The surface this binder covers is a patch of β-sheet on the MaoC family dehydratase from Chryseobacterium gleum. One strand offers backbone hydrogen bonds along its edge, beside a mixture of nonpolar and charged side chains. The binder is a minibinder of 70 residues. All the structures described here are computed, and every effect on binding is a prediction rather than a measurement.

Target sequence: MIIINSFDEYKSLEGQMIGDSDWHTIDQAQIDRFADATLDHQWIHIDQEKAEKEGPFQSTIAHGYLTLSLIPYLWKQIADVRNVKMEINYGIENLKFGAAVLVNSDVKLQATVRSVTDLRGTVKVVVEAKLLIRDCTKPAYTGDVVFLYHFL

Starting binder sequence: SDFKDADGNTRQFDVRFVDSDGKVFNITALYNPYGQVRIVLADAKRMSKKSLREAKALAKEALDIAEASQ

Computed backbone of the complex, before any changes:
């Protein structure tokens, strides 16, 4: 976990991969709970027998949006941004889904600071989020998470 | 002045705010097309009137600047 104490420290990380999270296993119970919460019970996610016999992966797979929703949890394992008066989760840009995440796969978030811009006291930070799958060269997704900060 | 939501285009942002006493609040900022901000408290902690004004003003400043930079 990297500690970032100021705009200047954040700015010094511009263009750098700053770390990755711990591995997280996505099991069928998590997928089923996400299906219930989002009302997305497509058979490829929840029906293990059908997914095994008829699906392209011989396995259920996580919802793409489930894997995306883990960003706040995984990001906290990568960076501790301190001396913050206000932080706003502003949005996500340029999201591209890639490889399917099979049930019981391990994933981790890899973060790269793309830009850090001081906009008259509001600091806009763009962090590339790449979700890696253990033993897979293709990521589950890439996207740009946008944070707004005011430092103390 | 009065928060307006007549056209239904209010956006919602998750915000972490630290007041002048060092208290941490996890709040929601509502932001309408007119650039007005309304703070909704997401936890059981009650913000003082001073802290609420500060959070509202700072969120508005940040969101206005970010919107203008697009």
């Amino acid at each position: 976990m990297i500690i970032i104490n100021s705009f200047d420290e954040y700015k010094s990380l511009e263009g750098q991969m700053i770390g990755d999270s711990d591995w997280h296993t996505i099991d069928q119970a998590q997928i089923d709970r996400f299906a219930d919460a989002t009302l997305d019970h497509q058979w490829i996610h929840i029906d293990q027998e059908k997914a095994e016999k008829e699906g392209p992966f011989q396995s259920t797979i996580a919802h793409g949006y489930l894997t995306l929703s883990l960003i706040p949890y995984l990001w906290k394992q990568i960076a501790d941004v301190r001396n913050v008066k206000m932080e706003i989760n502003y949005g996500i840009e340029n999201l591209k889904f890639g490889a399917a995440v099979l049930v019981n796969s391990d994933v981790k978030l890899q973060a790269t600071v793309r830009s850090v811009t001081d906009l008259r006291g509001t600091v806009k930070v763009v962090v590339e989020a790449k979700l890696l799958i253990r033993d897979c060269t293709k990521p589950a997704y890439t996207g740009d998470v946008v944070f707004l900060y005011h430092f103390l | 002045s009065d928060f307006k939501d007549a056209d239904g285009n209010t956006r919602q942002f998750d915000v972490r705010f630290v007041d002048s006493d060092g208290k941490v609040f996890n709040i929601t900022a509502l932001y309408n097309p007119y650039g007005q901000v309304r703070i909704v408290l997401a936890d059981a902690k009650r913000m003082s009137k001073k802290s609420l004004r500060e959070a509202k003003a700072l969120a508005k400043e940040a969101l206005d600047i970010a919107e203008a930079s697009q």

At the start, the binder's first strand pairs with the target's edge: D14, R16 and V18 form backbone hydrogen bonds to target N89, E87 and K85. Between them, binder F13, V15 and F17 cover target K85, M86, I88 and Y90. The binder's second helix lies alongside and also reaches target L119, T122, L148 and H150. Each step makes changes to the incumbent, the best design so far, and is compared with it.

Under D19W and S69N, the first step, predicted binding to the target is worse. Position 19, on the first strand, only grazes target K85 with either side chain. In the helix, S69 brushes target L119 and K124, whereas N69 settles against L119 alone. Binder R16 also gains a salt bridge to target E87, so the contacts do not explain the decline.

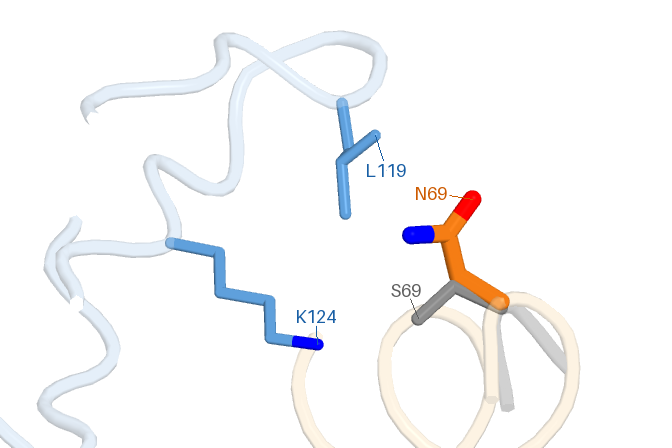
S69N near target L119 and K124, with the old side chain gray, the new one orange and target residues blue. Dashes in these pictures mark polar contacts in a single prediction; the text counts only contacts that most of the models share.

D14N with F17Y is expected to leave binding as is. N14 keeps both the backbone bond and the contact with target N89, and Y17 lies against target K85 and M86 as phenylalanine does. Both changes preserve shape, which probably explains the tolerance.

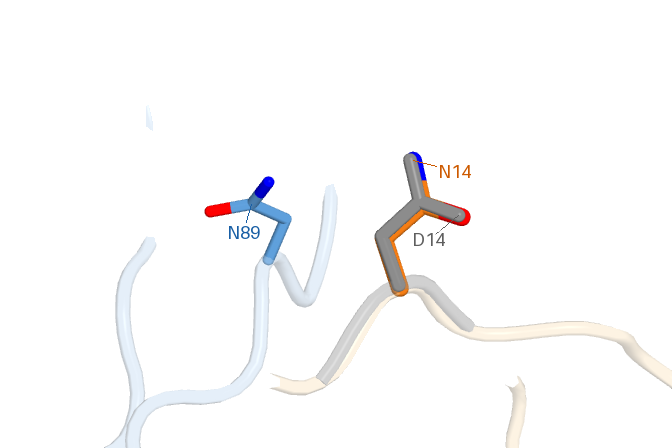
D14N beside target N89.

Next come D14H and F17L on the binder, and predicted binding falls below the incumbent's. H14 keeps the backbone bond but no longer nestles against target N89. L17 reaches target M86 but not K85, and binder A59 loses M86. A broad ring may cover lysine's aliphatic stem better than leucine can, though either change could be responsible.

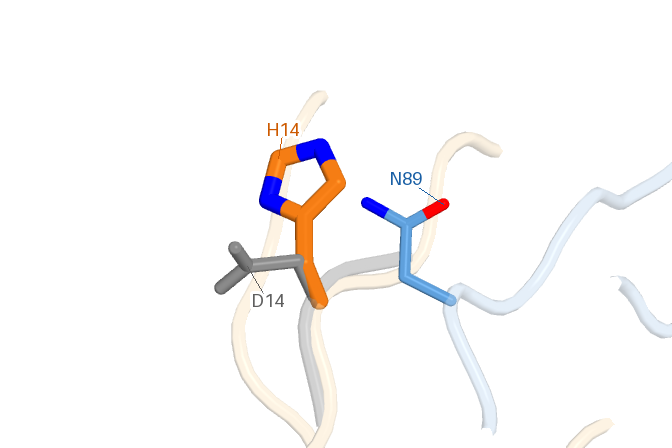
D14H beside target N89.

Under D14Q and V18Q, modelled binding is essentially unaffected. Q14 also gives up the packing against target N89, suggesting that this contact is dispensable. Q18 retains valine's hydrogen bonds to target K85, which use the binder's backbone and so need no particular side chain.

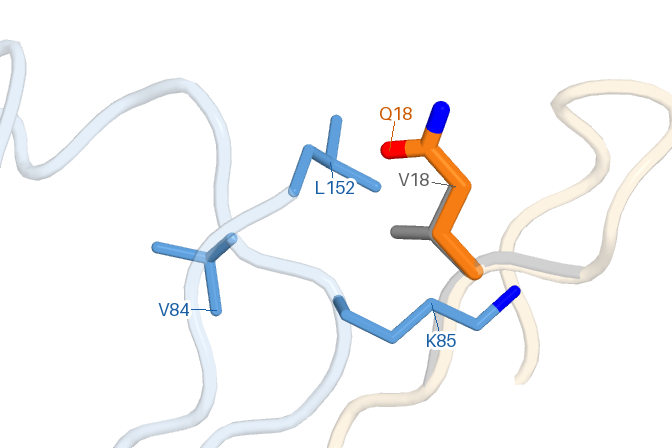
V18Q with target V84, K85 and L152.

D14P with S69D is expected to improve binding. P14 preserves the contacts with target N89: proline cannot donate a backbone hydrogen bond, but its carbonyl can accept one. D69 rests on target L119 and forms a salt bridge with K124, which serine only brushes. Charge pairing is a plausible benefit, as is a stiffer strand, and the step cannot separate them. This design becomes the incumbent.

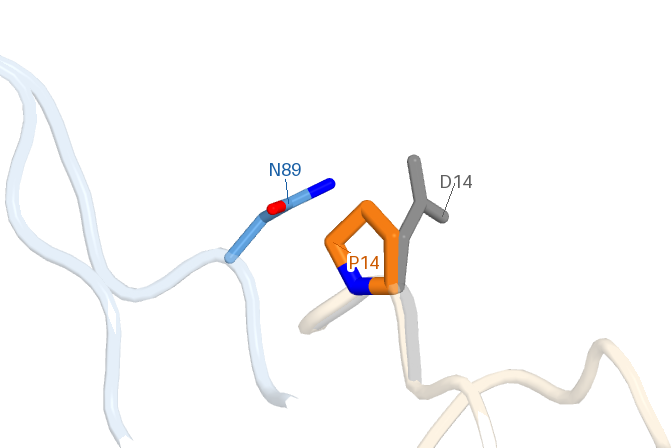
D14P beside target N89.

With R11I and E54I on the binder, predicted binding drops sharply. Strand residue 11 loses a faint touch on target Y90, and helix residue 54 loses its salt bridge to target K85. Neither isoleucine finds a lasting partner. Binder I65 also leaves target T122, while R16 gains a bridge to E87. Removing the charge opposite K85 may contribute to the drop.

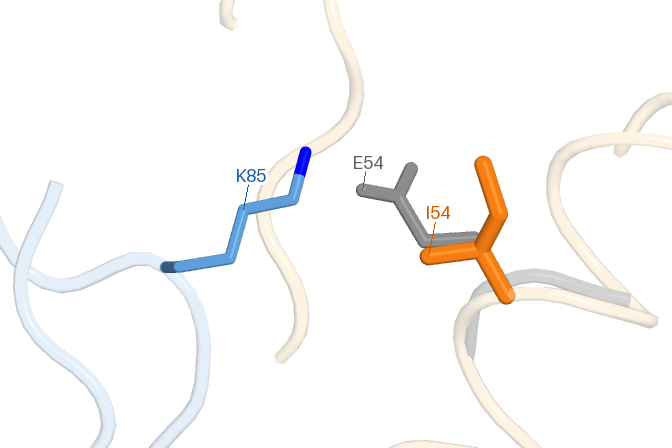
E54I near target K85.

Under L58E and L63M, both in the helix, computed binding is far worse. E58 still meets target K85, M86 and H150, even hydrogen bonding to the histidine, while M63 keeps target I88 but loses Y90. Binder E61 and A62 gain contact with H150, and A62 leaves T122. Burying a carboxylate beside methionine may cost more than a hydrogen bond repays, and uncovering Y90 could add to the penalty.

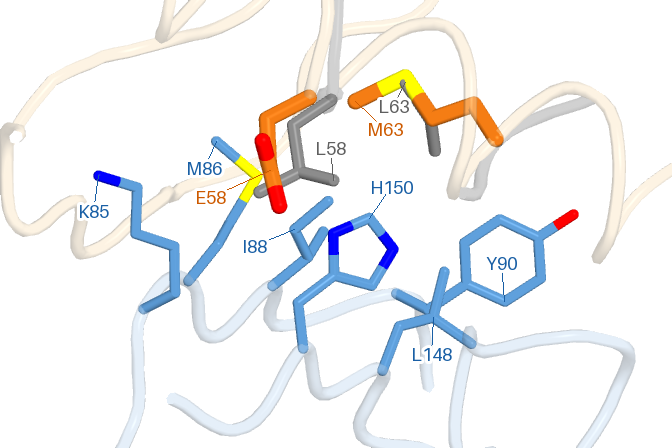
L58E and L63M among target K85, M86, I88, Y90 and H150.

T10I with L58A is expected to weaken binding greatly. Loop position 10 stays clear of the target either way. A58 still touches target M86 but cannot reach H150; the bridge from binder E54 to K85 and the contact from binder A59 to M86 also vanish. Position 58 seems to need nonpolar bulk, although T10I could act indirectly.

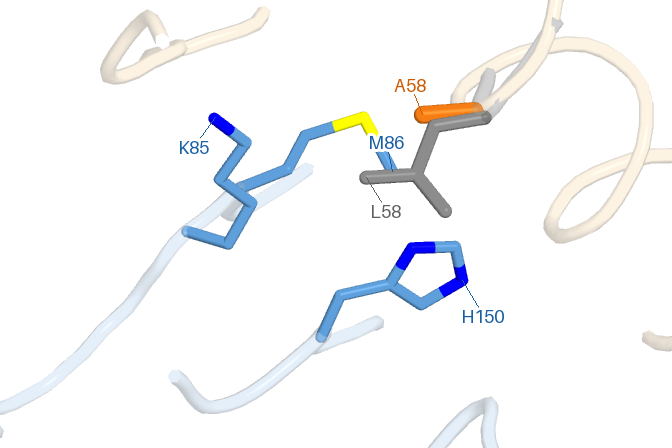
L58A with target K85, M86 and H150.

R16L and A55N on the binder send predicted binding far below the incumbent's. L16 keeps the backbone bond to target E87, and helix position 55 skims target M86 before and after. Only the contact between binder A59 and M86 disappears, little to explain so large a fall. Losing a positive charge near E87, or crowding the helix, might matter.

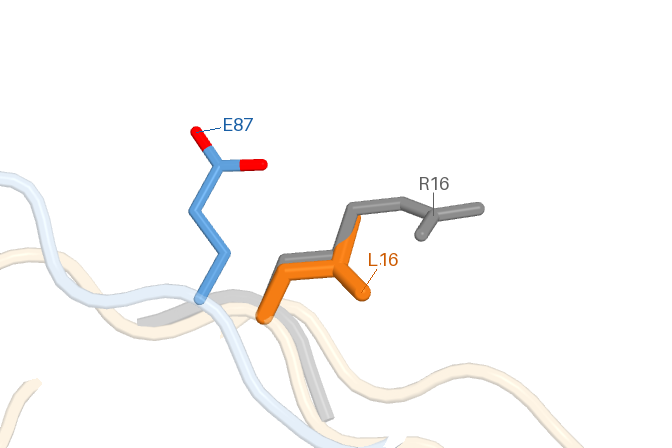
R16L opposite target E87.

Under P14H and R16V, predicted binding is worse. The backbone bonds to target N89 and E87 survive, as does the packing against N89, so the contacts offer no explanation. Proline's rigidity and arginine's charge are both gone, and either might count.

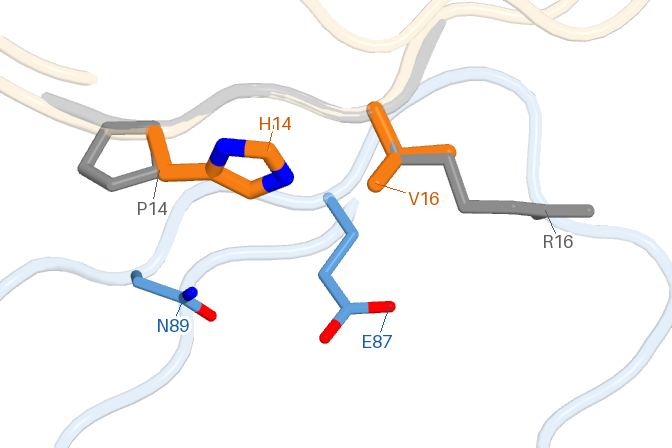
P14H and R16V opposite target N89 and E87.

R16K with F17W is expected to leave binding about where it is. K16 keeps the backbone bond and a positive charge near target E87, and W17 still covers target K85 and M86. Binder E54 loses its bridge to K85 and A59 its contact with M86, so neither interaction appears indispensable.

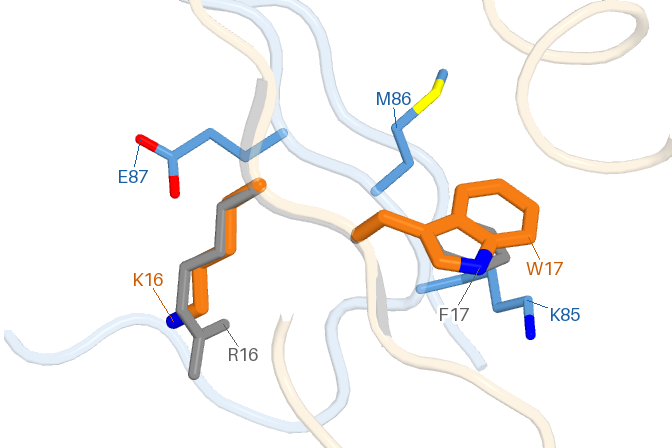
R16K and F17W with target K85, M86 and E87.

F25Y and V40K on the binder raise predicted binding above the incumbent's. Position 25, on the second strand, and position 40, in a loop, have no persistent contact with the target before or after. Binder V18 even stops resting against target K85. The contacts do not account for the gain, which may arise within the binder's own fold. Both changes are carried forward.

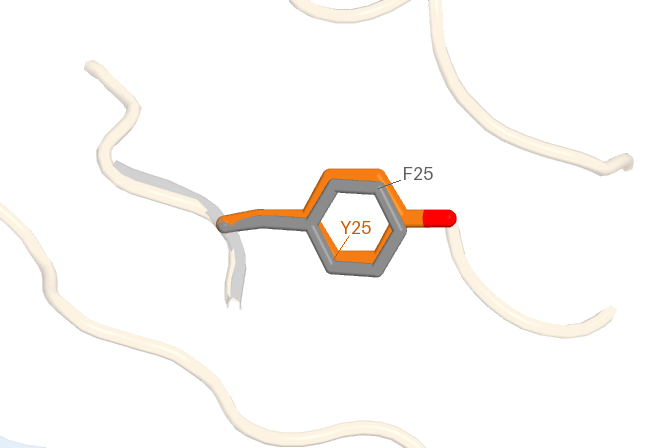
F25Y, with no target residue near enough to be drawn.

Under E61L and I65A, modelled binding is better. In the helix, E61 only skirts target R120, T122 and H150, whereas L61 sits against H150. A65 retains isoleucine's contacts with target L119 and T122. Leucine may cover the histidine ring better, and alanine may ease the helix's fit, but the credit belongs to the pair. Both join the incumbent.

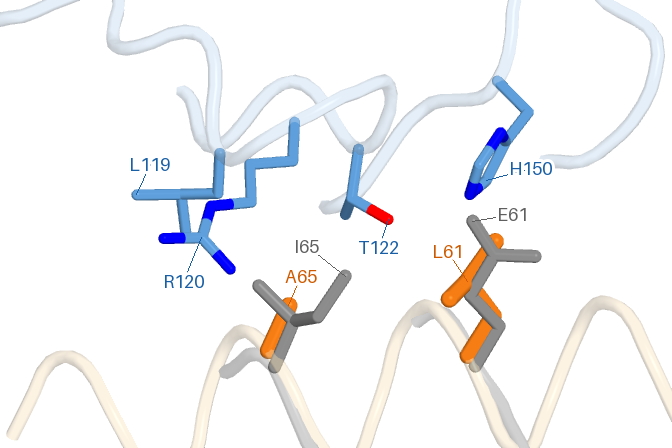
E61L and I65A facing target L119, R120, T122 and H150.

A55V with D69W is expected to weaken binding. V55, like alanine, hardly reaches target M86. W69 keeps target L119 but forfeits the salt bridge to K124, while binder L58 loses K85 and A59 loses M86. Both the missing charge and extra bulk at 55 are plausible causes.

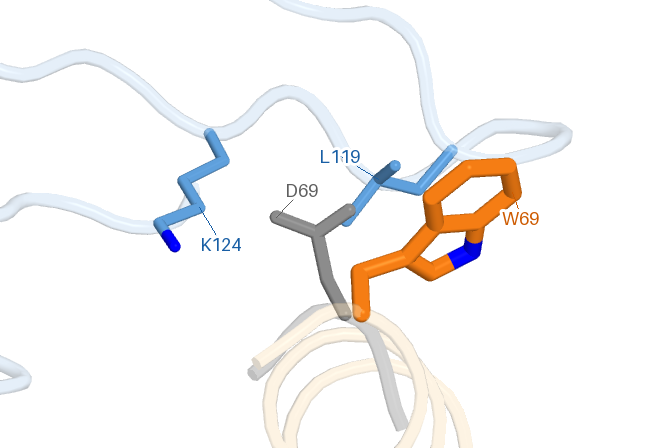
D69W with target L119 and K124.

With L58I and D69E on the binder, predicted binding stays level. I58 covers target K85, M86 and H150 as leucine does, and E69 keeps both target L119 and the bridge to K124. Binder L61 slips off H150 at no evident cost. Conserving bulk at 58 and charge at 69 appears sufficient.

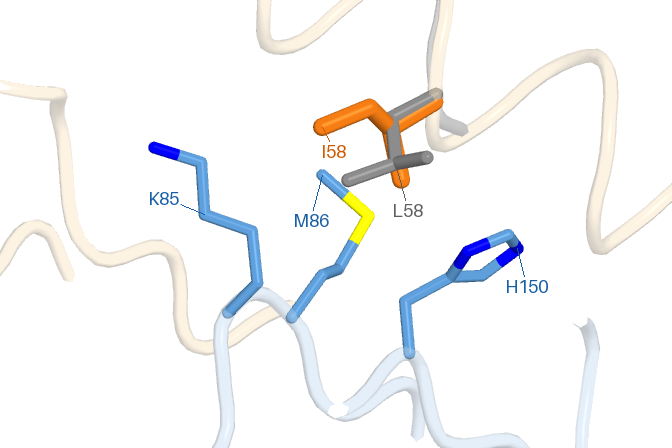
L58I against target K85, M86 and H150.

Under F17R and A59M, computed binding is worse. R17 trades the ring's cover of target K85 and M86 for a hydrogen bond to the K85 backbone, while M59 touches M86 as alanine does. Binder V18 regains packing against K85 but loses a hydrogen bond to it, and E54 loses its bridge. Arginine beside lysine may be unfavorable, though the larger residue at 59 could also interfere.

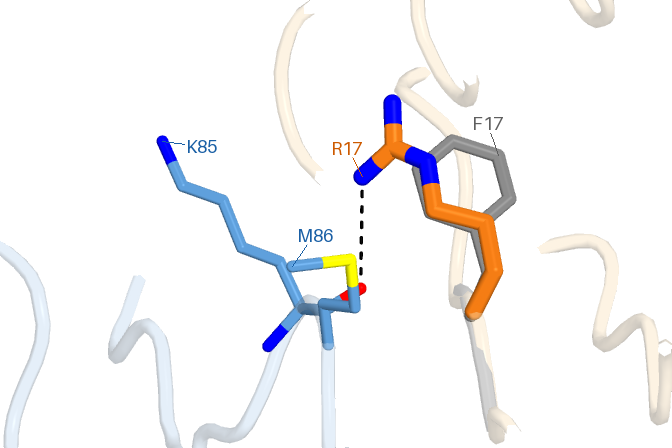
F17R beside target K85 and M86.

The best design overall carries D14P, F25Y, V40K, E61L, I65A and S69D. It is predicted to bind far better than the start, and its interface is modelled with confidence.

Final binder sequence: SDFKDADGNTRQFPVRFVDSDGKVYNITALYNPYGQVRIKLADAKRMSKKSLREAKALAKLALDAAEADQ

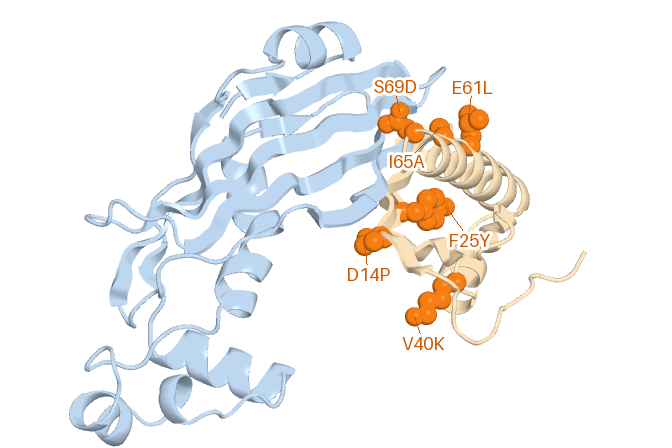
The whole final complex, with the target pale blue, the binder pale orange and side chains that differ from the start as orange spheres.

For this target, the predictions favor a strand and a helix working together. Binder positions 14, 16 and 18 pair with the target's backbone, with proline accommodated at 14 and a positive side chain preferred at 16, opposite target E87. Position 17 suits an aromatic ring over target K85 and M86. Binder F13 and V15 supply nonpolar cover around target I88, although they are never varied.

Along the helix, the favored designs have leucine or isoleucine at 58, leucine at 61 and 63, and alanine at 55, 59 and 65. Acids at 54 and 69 face target K85 and K124, while binder E67 and Q70, also untested, hydrogen bond to target Y90. Because changes come in pairs, these preferences remain inferences. The predictions argue against shrinking or charging 58, enlarging 55, removing the ring at 17, placing histidine at 14, and replacing the charges at 16, 54 or 69 with nonpolar side chains.